A binder for this site on a restriction endonuclease type IV Mrr domain-containing protein from unclassified Syntrophaceae faced a mixed chemical problem. The surface offered a largely hydrophobic β-strand, with backbone groups available for hydrogen bonding, beside a helix in which aliphatic side chains lay among acidic and basic ones. Covering the nonpolar surface risked taking water away from the charges next to it. All structures and outcomes below were computed by a prediction model, and none was measured in the laboratory.

Target sequence: MREAMTEAEIHRLGVQIIRDELEREGWSILDINVNPKINPQIIARKNGTLGHVLIRTACHPKKGRIEDDYIIARCLEHASQLRAVCFFAGVRVSHAEASIRGEEQYMGTPIRGEGILVAYSGLEELRPEAVMTARGI

Starting minibinder, 90 residues: MNIYLIIPLPDEIREEMREMGLDPEIDYIVLYWNDDDPDSPSIVYIDHFLPDDPNPGEDYTEEQRKVIEIVRRFFEENRENFLELYRRLL

Modelled complex:
């Protein structure tokens, strides 16, 4: 029986991909947590900079995003207390073969043991402006 | 944009590895590229969705080069589809 990947499996994959990306970019990984309710997911250091990385995944056509601004504000405060920079990585996951064939209705359902396509457009530094609501938006 | 295409190790490649005496412990092949030019993918072997060694400047064994060539040929046969997928993910 072909079975869809769970949200937890998809999130774990996204965290693993971002860890590998960070290591390739020269970051030393200090801590990893695959639970999206425990932020940050990755703590890493590069050239004296301590980074707290929030990671969210979603299936095609959606892209991972942080649930609400309160989470961002809390993570910024925590990172500031530790003199860390806070980053966000939004990840999109899709079924690879369906994507190659253009089968839109199946692209958003990755299957265990089948090809997976993961897209990621880089770390976004989170700043206090990210939690402002009516101002300047 | 960084794109990772994670595919199950094709049966043909798995059989060829066995003929060469290689252990097919890897479950997936990852094609990775991080610029606007998909002609320069990094080809890695992963166990459990993790990249292996992505250092393309290293000398590979003849057996490793043969496996890499098969995977590279797979990429070449699907190049336009990979470009289209890249544009859709934007």
């Amino acid at each position: 029986m072909r079975e869809a990947m769970t949200e937890a499996e998809i999130h774990r994959l996204g965290v693993q991909i971002i860890r590998d990306e960070l290591e390739r970019e020269g970051w030393s990984i200090l801590d990893i947590n695959v639970n999206p309710k425990i932020n940050p997911q990755i703590i890493a250091r590069k050239n004296g900079t301590l980074g707290h990385v929030l990671i969210r995944t979603a299936c095609h056509p959606k892209k991972g995003r942080i649930e609400d601004d309160y989470i961002i504000a809390r993570c910024l405060e925590h990172a500031s207390q530790l003199r860390a920079v806070c980053f966000f990585a939004g990840v999109r996951v899709s079924h690879a073969e369906a994507s190659i064939r253009g089968e839109e209705q199946y692209m958003g359902t990755p299957i265990r043991g089948e090809g997976i396509l993961v897209a990621y457009s880089g770390l976004e530094e989170l700043r206090p402006e990210a939690v402002m609501t009516a101002r300047g938006i | 944009m960084n794109i990772y295409l994670i595919i199950p190790l094709p049966d043909e490649i798995r059989e060829e590895m066995r003929e060469m005496g290689l252990d097919p412990e890897i479950d997936y092949i990852v094609l990775y590229w991080n610029d606007d030019d998909p002609d320069s993918p990094s080809i890695v072997y992963i166990d459990h969705f993790l990249p292996d060694d992505p250092n393309p400047g290293e000398d590979y064994t003849e057996e490793q080069r043969k496996v890499i060539e098969i995977v590279r040929r797979f990429f070449e046969e699907n190049r336009e589809n990979f470009l289209e997928l890249y544009r859709r993910l934007l």

In the starting model, the binder's first strand paired with the target's strand, joining the backbones of binder Asn2, Tyr4 and Ile6 to target Tyr120, Val118 and Ile116, respectively. Binder Leu85 and Leu89, in the third helix, rested against target Ile100 and Leu117. Each trial altered the baseline, meaning the best design up to that point.

Trial 1 changed Ile6 to Val. The isoleucine had packed against target Leu13 and Ile17 while pairing with Ile116. Upon this substitution, the complex was predicted to form about as readily, and the baseline was retained. Valine kept the backbone pairing, touched target Leu13 and Ile116, and let go of Ile17. Binder Val30 picked up that contact, perhaps compensating for the missing methyl group.

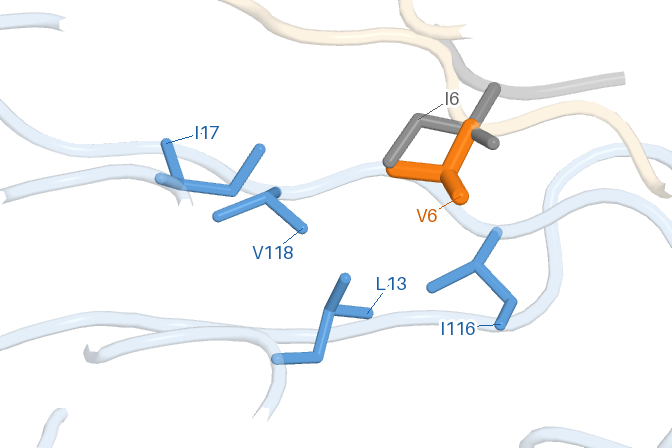
Ile6 to Val beside target Leu13, Ile17, Ile116 and Val118, with the old side chain gray, the new one orange and target residues blue. The close-ups each come from a single predicted structure, whose polar contacts are dashed; the description keeps to bonds found in a majority of the models.

Trial 2 combined Asn2 to Val with Pro8 to Glu, at opposite ends of the first strand. Asn2 had hydrogen-bonded to target Glu21 and lain against Tyr120, while Pro8 had touched target Glu114. Once both were introduced, the binder was predicted to bind more loosely, and the pair was dropped. No reliable pose emerged. Losing a hydrogen bond or placing one glutamate near another could have been responsible, but the effects were not separated.

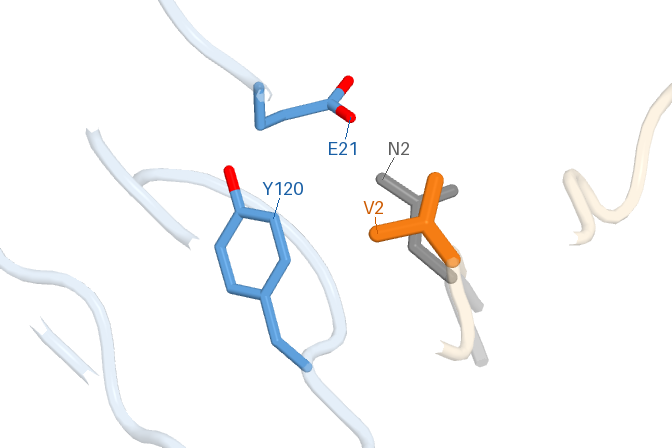
Asn2 to Val with target Glu21 and Tyr120.

Trial 3 changed Ile46 to Pro, in a loop, and Pro51 to Ser, in the second helix. Neither original residue had touched the target consistently. With these substitutions, the predicted interaction was reinforced, and the variant became the baseline. Pro46 made no lasting contact, but Ser51 formed a backbone hydrogen bond to target Arg19. Binder Tyr4 also gained a hydrogen bond to target Asp20, and both Asn2 and Tyr4 packed against target Glu21. Relocating a proline may have settled this segment against the target helix, although neither substitution could be credited alone.

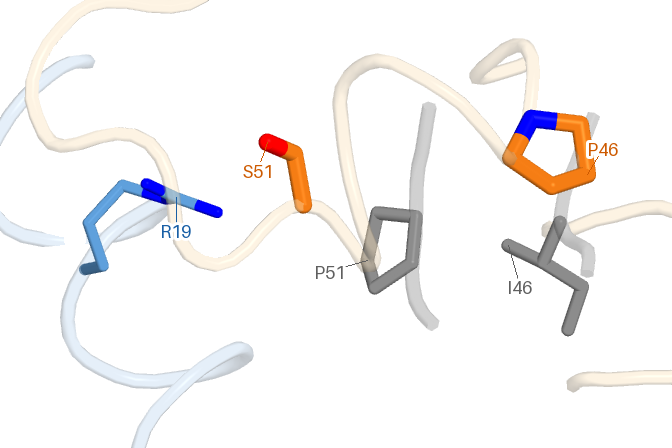
Pro51 to Ser and Ile46 to Pro with target Arg19, the old binder laid onto the new pose.

Trial 4 applied Ile6 to Val to this baseline, in which the isoleucine packed against target Leu13 and Ile116. This time predicted binding got worse, and Ile6 stayed. The model could not place the variant with confidence. Given trial 1, the cost of a shorter side chain apparently depended on how the surrounding residues sat.

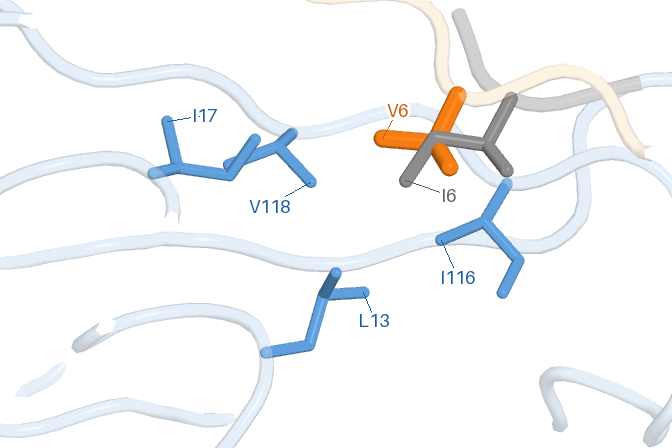
Ile6 to Val with target Leu13, Ile17, Ile116 and Val118.

Trial 5 changed Ile3 to Glu, replacing a first-strand residue that had rested on target Leu117. Per the model, the substitution boosted affinity, and it was carried forward. Glu3 lay against target Ala119, while binder Met1 touched target Ser121 and binder Leu89 reached target Ala96. No salt bridge appeared, so the benefit may have come from small adjustments in packing nearby.

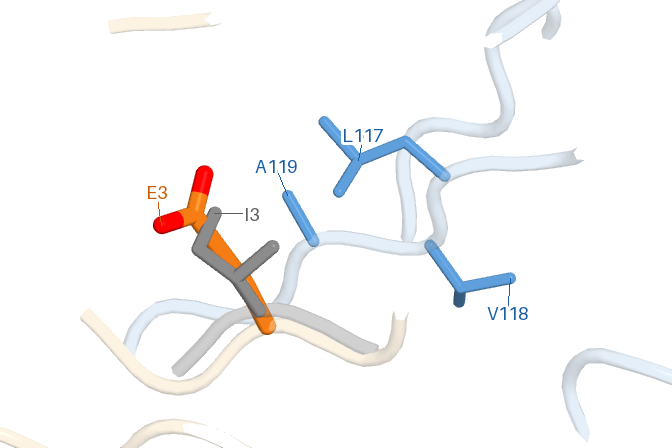
Ile3 to Glu with target Leu117, Val118 and Ala119.

Trial 6 changed Tyr4 to Phe. Besides pairing with target Val118, the tyrosine had packed on Ile17, Asp20 and Glu21 of the target helix and hydrogen-bonded to Asp20, Glu21 and Arg24. The variant was predicted to be a much weaker binder than the baseline and was set aside. It had no dependable pose. Phenylalanine lacks only the hydroxyl, which suggested that this baseline relied on that group to engage the charged helix.

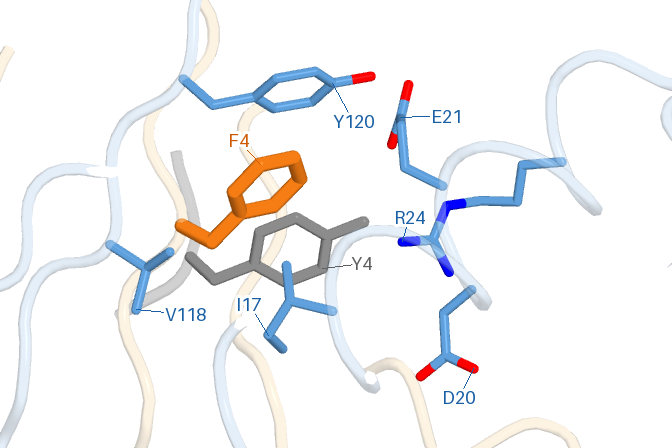
Tyr4 to Phe with target Ile17, Asp20, Glu21, Arg24, Val118 and Tyr120.

Trial 7 changed Asp47 to Ala in the second helix, where the aspartate had made no persistent contact with the target. Upon this substitution, the modelled complex formed far less readily, and Asp47 was kept. No pose was convincing, and the contacts did not explain the loss. Aspartate often stabilizes the start of a helix, so an indirect role in this baseline was possible.

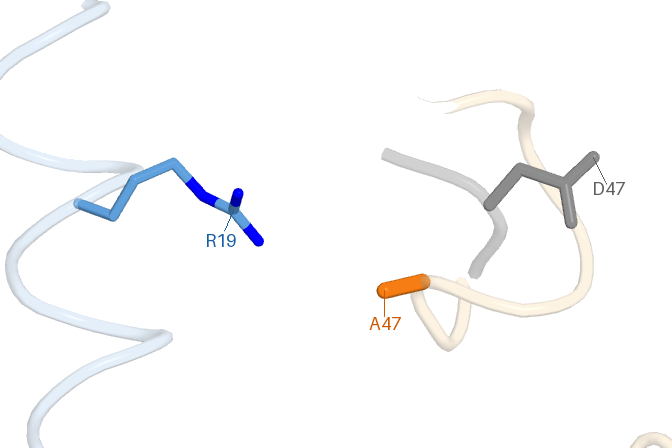
Asp47 to Ala with target Arg19, the variant laid onto the earlier design's pose.

Trial 8 combined Glu3 to Val, Leu50 to Lys and Asn55 to Val. Glu3 had packed on target Ala119; Leu50, in the second helix, had grazed target Gln16 and Arg19; and Asn55, in a loop, had brushed target Ile29. Once these were in place, the binder was expected to bind more loosely, and the baseline stood. Val3 turned to target Leu117, Lys50 only skimmed target Arg12, and Val55 had no regular partner. Binder Met1 lost target Ala119 and Ser121, and binder Leu89 lost target Ala96. This resembled a reversal of trial 5, although the other substitutions may have contributed.

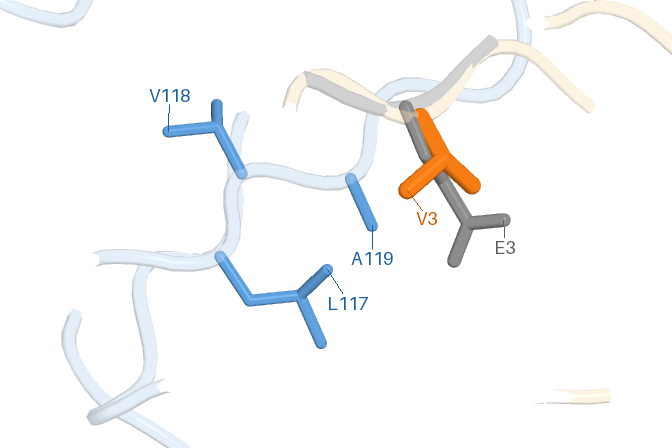
Glu3 to Val with target Leu117, Val118 and Ala119.

Trial 9 combined Asn2 to Arg, Ile6 to Leu and Phe49 to Lys. Asn2 had hydrogen-bonded to target Glu21, Ile6 had touched target Leu13, and Phe49, in the second helix, had covered target Leu13 and Ile17 and made a backbone hydrogen bond to Arg19. Owing to these changes, the predicted interaction was undermined, and none was kept. In a shifted pose, Arg2 formed a salt bridge with target Glu21 but approached the like charge of Arg24, and Leu6 packed on target Leu13, Ile17 and Ile116. Lys49 lost steady contact, and binder Tyr4 lost target Asp20. Removing the aromatic cover may have outweighed the new contacts.

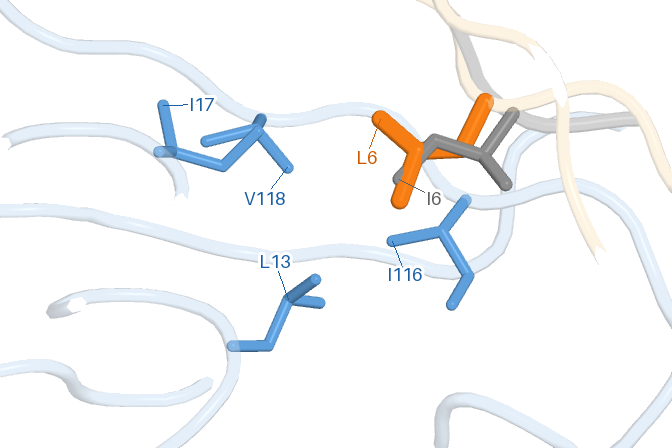
Ile6 to Leu with target Leu13, Ile17, Ile116 and Val118.

Trial 10 changed Ile6 to Met, at a position that touched target Leu13 and paired with Ile116. For this variant, predicted binding got much worse, so Ile6 again remained. The model found no credible pose. Methionine is flexible and unbranched, and it may have supported the paired strand less well than β-branched isoleucine.

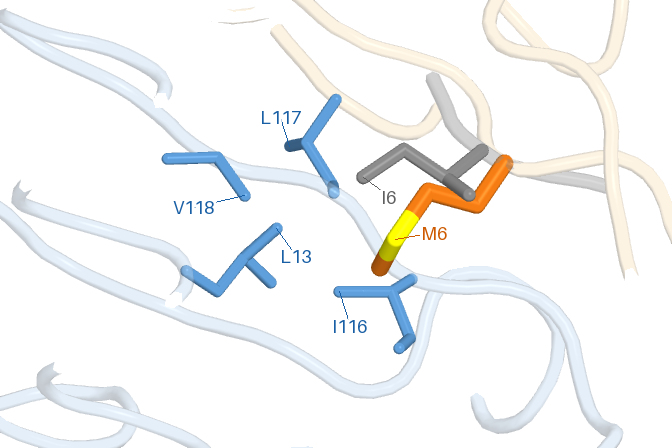
Ile6 to Met with target Leu13, Ile116, Leu117 and Val118, the variant laid onto the earlier design's pose.

Trial 11 changed Tyr32 to Arg in the second strand, where the tyrosine had leaned on target Arg24. According to the model, affinity rose, and Arg32 joined the baseline. It formed a salt bridge with target Glu21 while still packing against Arg24, and binder Phe49 gained contact with target Gln16. Attraction to the glutamate presumably exceeded repulsion between the arginines.

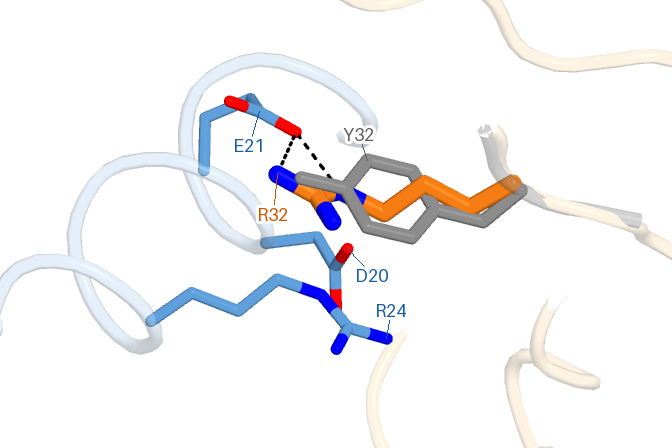
Tyr32 to Arg with target Asp20, Glu21 and Arg24.

Trial 12 combined Ile29 to Ala, Ser42 to Arg and Leu89 to Ala. Ile29, in the second strand, had no regular target partner, the loop residue Ser42 had grazed target Arg24, and Leu89 had packed on target Ala96 and Leu117. The variant was computed to be a much weaker binder and was discarded. The new residues had the same partners as the old, and binder Leu85 added target Glu97, so the contacts offered little explanation. Shortening two large hydrophobic side chains may have loosened the fold or the interface.

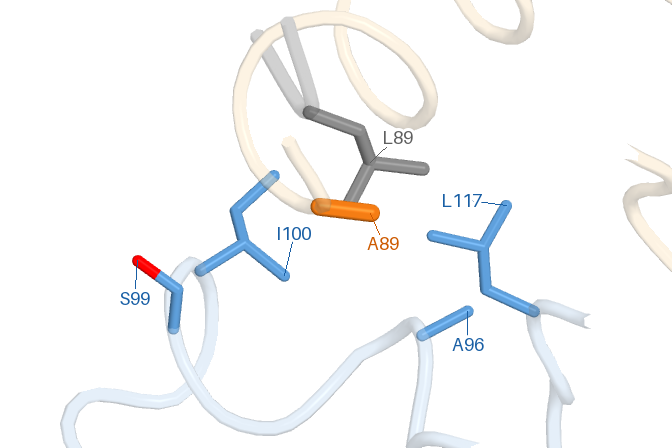
Leu89 to Ala with target Ala96, Ser99, Ile100 and Leu117.

Trial 13 applied Tyr4 to Phe with Arg32 now present. The tyrosine had packed on target Ile17 and hydrogen-bonded to Asp20 and Glu21. Upon the substitution, the complex was predicted to form far less readily, and Tyr4 was retained. The pose shifted, leaving Phe4 on target Ile17 and Val118. Binder Asp47 gained a salt bridge to target Arg19 but neared the acidic Asp20 and Glu23, while binder Ser51 lost its bond to Arg19. The hydroxyl seemed to have held this baseline in position on the helix.

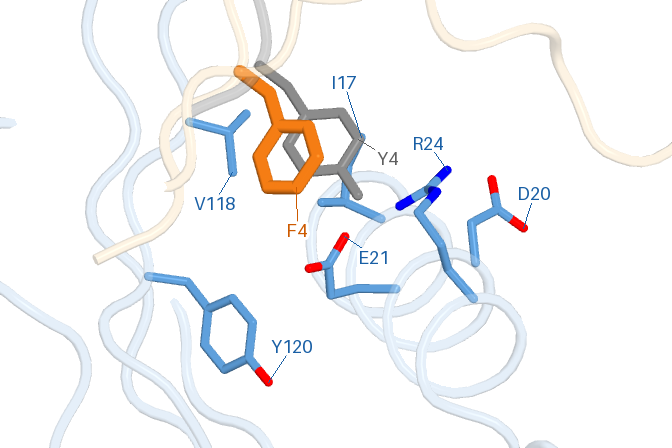
Tyr4 to Phe with target Ile17, Asp20, Glu21, Arg24, Val118 and Tyr120.

Trial 14 combined Tyr4 to Phe with Asp53 to Glu and Leu89 to Met. Tyr4 had bonded to target Asp20 and Glu21, the loop residue Asp53 had made a backbone hydrogen bond to target Arg19, and Leu89 had touched target Ala96 and Leu117. Once all three were introduced, the binder was predicted to bind far more loosely, and the baseline was unchanged. Phe4 packed on target Ile17, Glu21, Val118 and Tyr120, Glu53 merely brushed target Arg19 and Ile32, and Met89 kept only target Leu117. Judging from trial 13, the missing hydroxyl could have accounted for the decline.

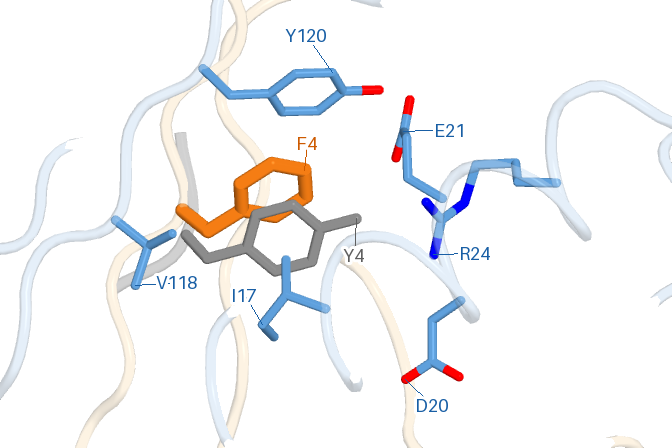
Tyr4 to Phe with target Ile17, Asp20, Glu21, Arg24, Val118 and Tyr120.

Trial 15 combined Asn2 to Asp with Pro8 to Ile. Asn2 had bonded to target Glu21 and the Tyr120 backbone, and Pro8 had rested on target Gly113 and Glu114. With this pair, the modelled interaction was severely undermined, and both were rejected. The binder took a different pose, with Asp2 scarcely reaching target Tyr120, Ser121 and Gly122, and Ile8 packing on target Leu13 and pairing with Ile116 in place of Ile6. The strand had apparently slipped, perhaps because Glu21 repelled the aspartate or because isoleucine offered the backbone NH that proline lacks.

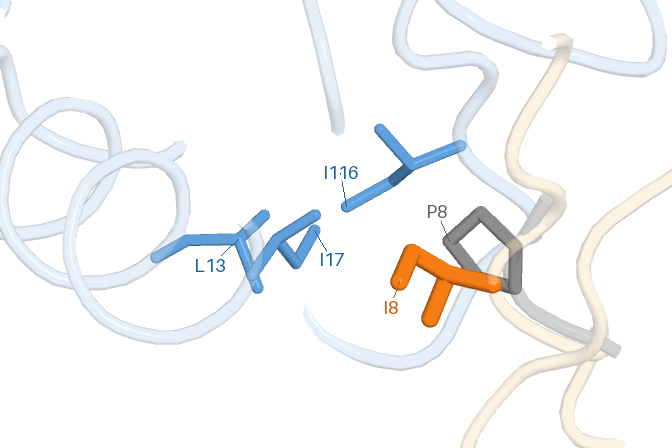
Pro8 to Ile with target Leu13, Ile17 and Ile116, the old binder laid onto the new pose.

Trial 16 changed His48 to Phe in the second helix. The histidine had packed against target Glu23 and hydrogen-bonded to it. Here predicted binding got much worse, and His48 stayed. The pose moved, Phe48 found no stable partner, and binder Tyr4 lost its hold on target Asp20. A nonpolar ring could not replace the bond to the carboxylate, which had probably helped orient the binder.

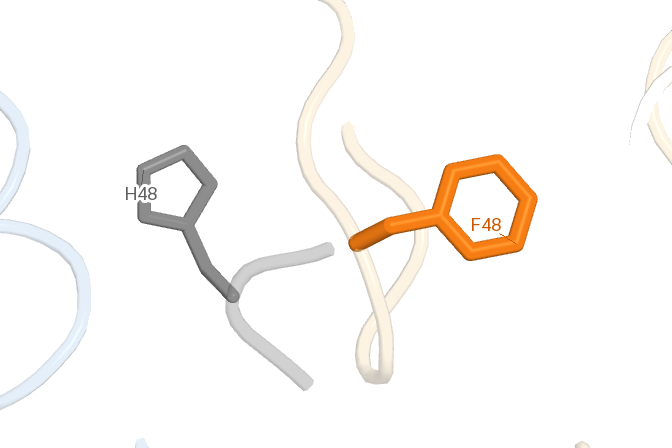
His48 to Phe, the old binder laid onto the new pose, with no target residue close enough to be drawn.

Trial 17 combined Asn2 to Ile, Tyr4 to Phe and Leu85 to Met. Asn2 and Tyr4 had both hydrogen-bonded to target Glu21, Tyr4 also to Asp20, and Leu85 had packed on target Ile100. Per the model, the combination boosted affinity, and it became the baseline. In a shifted pose, Ile2 packed on target Tyr120, Phe4 on target Ile17, Glu21, Val118 and Tyr120, and Met85 on target Glu97. The strand pairing held, and binder Leu5, Ile6 and Val44 gained target Leu117, Ile17 and Arg24, respectively, although binder Ser51 released Arg19. Phe4 had the same partners as in trial 14, so its contacts alone did not explain the result. Positions 2 and 4 may together have exchanged a polar network for continuous hydrophobic packing, but no substitution could be singled out.

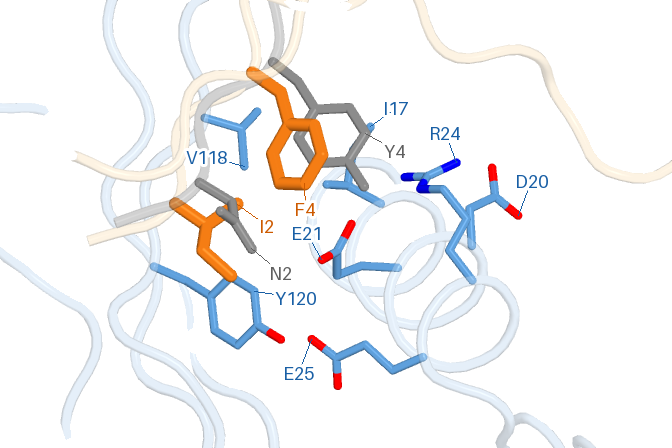
Tyr4 to Phe and Asn2 to Ile with target Ile17, Asp20, Glu21, Arg24, Glu25, Val118 and Tyr120.

Trial 18 changed only Ser42 to Arg, at a loop position now without consistent target contact. The variant was predicted to be about as effective a binder as the baseline, and Ser42 was kept. Arg42 also stayed clear of the target, probably facing solvent. Elsewhere, binder Ile6 traded target Leu13 for Ile116 and Val118, with no evident net effect.

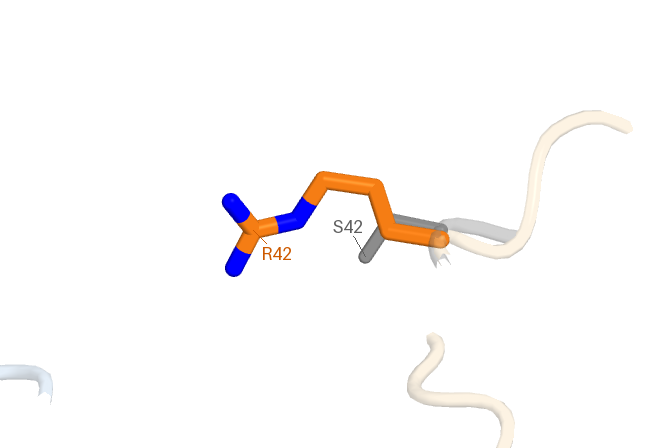
Ser42 to Arg, with no target residue close enough to be drawn.

Trial 19 applied Asp47 to Ala to this baseline, in which the aspartate packed against target Glu23 despite their like charges. Upon the substitution, the complex was predicted to form about as readily, and it was not adopted. Ala47 still touched Glu23, and binder Tyr45 gained a backbone hydrogen bond to target Arg24. Relief of repulsion may have offset whatever support the aspartate provided, or the shifted pose may no longer have needed it as in trial 7.

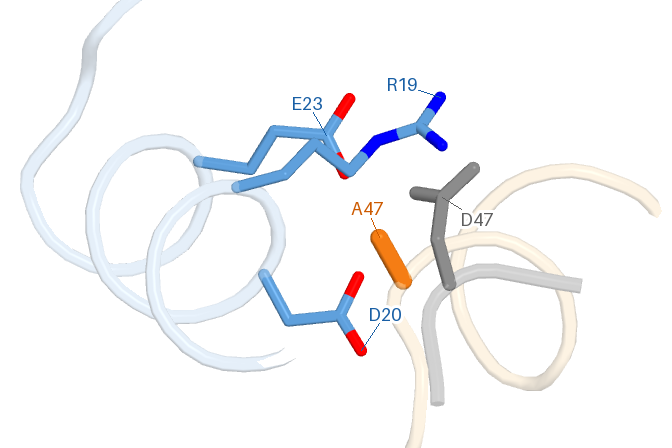
Asp47 to Ala with target Arg19, Asp20 and Glu23.

The best design overall was that of trial 17, which carried Asn2 to Ile, Ile3 to Glu, Tyr4 to Phe, Tyr32 to Arg, Ile46 to Pro, Pro51 to Ser and Leu85 to Met. Its interface was modelled with confidence, and its predicted binding far exceeded that of the start.

Final sequence: MIEFLIIPLPDEIREEMREMGLDPEIDYIVLRWNDDDPDSPSIVYPDHFLSDDPNPGEDYTEEQRKVIEIVRRFFEENRENFLEMYRRLL

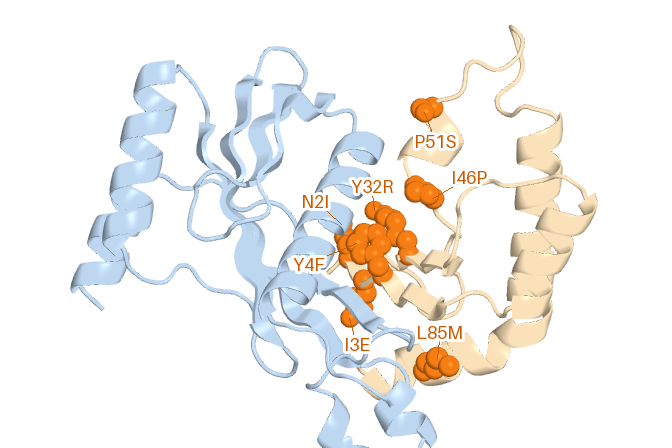
The whole final complex, with the target pale blue, the binder pale orange and side chains that differ from the start as orange spheres.

Taken together, the predictions favored a binder strand paired through positions 2, 4 and 6 with target Tyr120, Val118 and Ile116. They favored isoleucine at position 6, beside target Leu13 and Ile17, and glutamate at position 3, while both variants that replaced Pro8 fared worse. Positions 2 and 4 appeared to need matching chemistry: Asn2 with Tyr4, hydrogen-bonding to the target's acidic helix face, or, in the best design and alongside Met85, Ile2 with Phe4, packing around target Tyr120. Beyond the strand, the preferred model placed binder Arg32 against target Glu21 and rested the third helix on target Ala96, Glu97, Ser99, Ile100 and Leu117 through binder Glu84, Met85, Arg88 and Leu89.

The predictions disfavored Phe4 while Asn2 remained, methionine at position 6, and removal of the bond from binder His48 to target Glu23 in the pose that used it. Charged residues at positions 2 and 49 and alanines at positions 29 and 89 also accompanied losses, though only in combinations. Because the same substitution could fare differently after the pose moved, each preference held most securely for the baseline in which it was computed.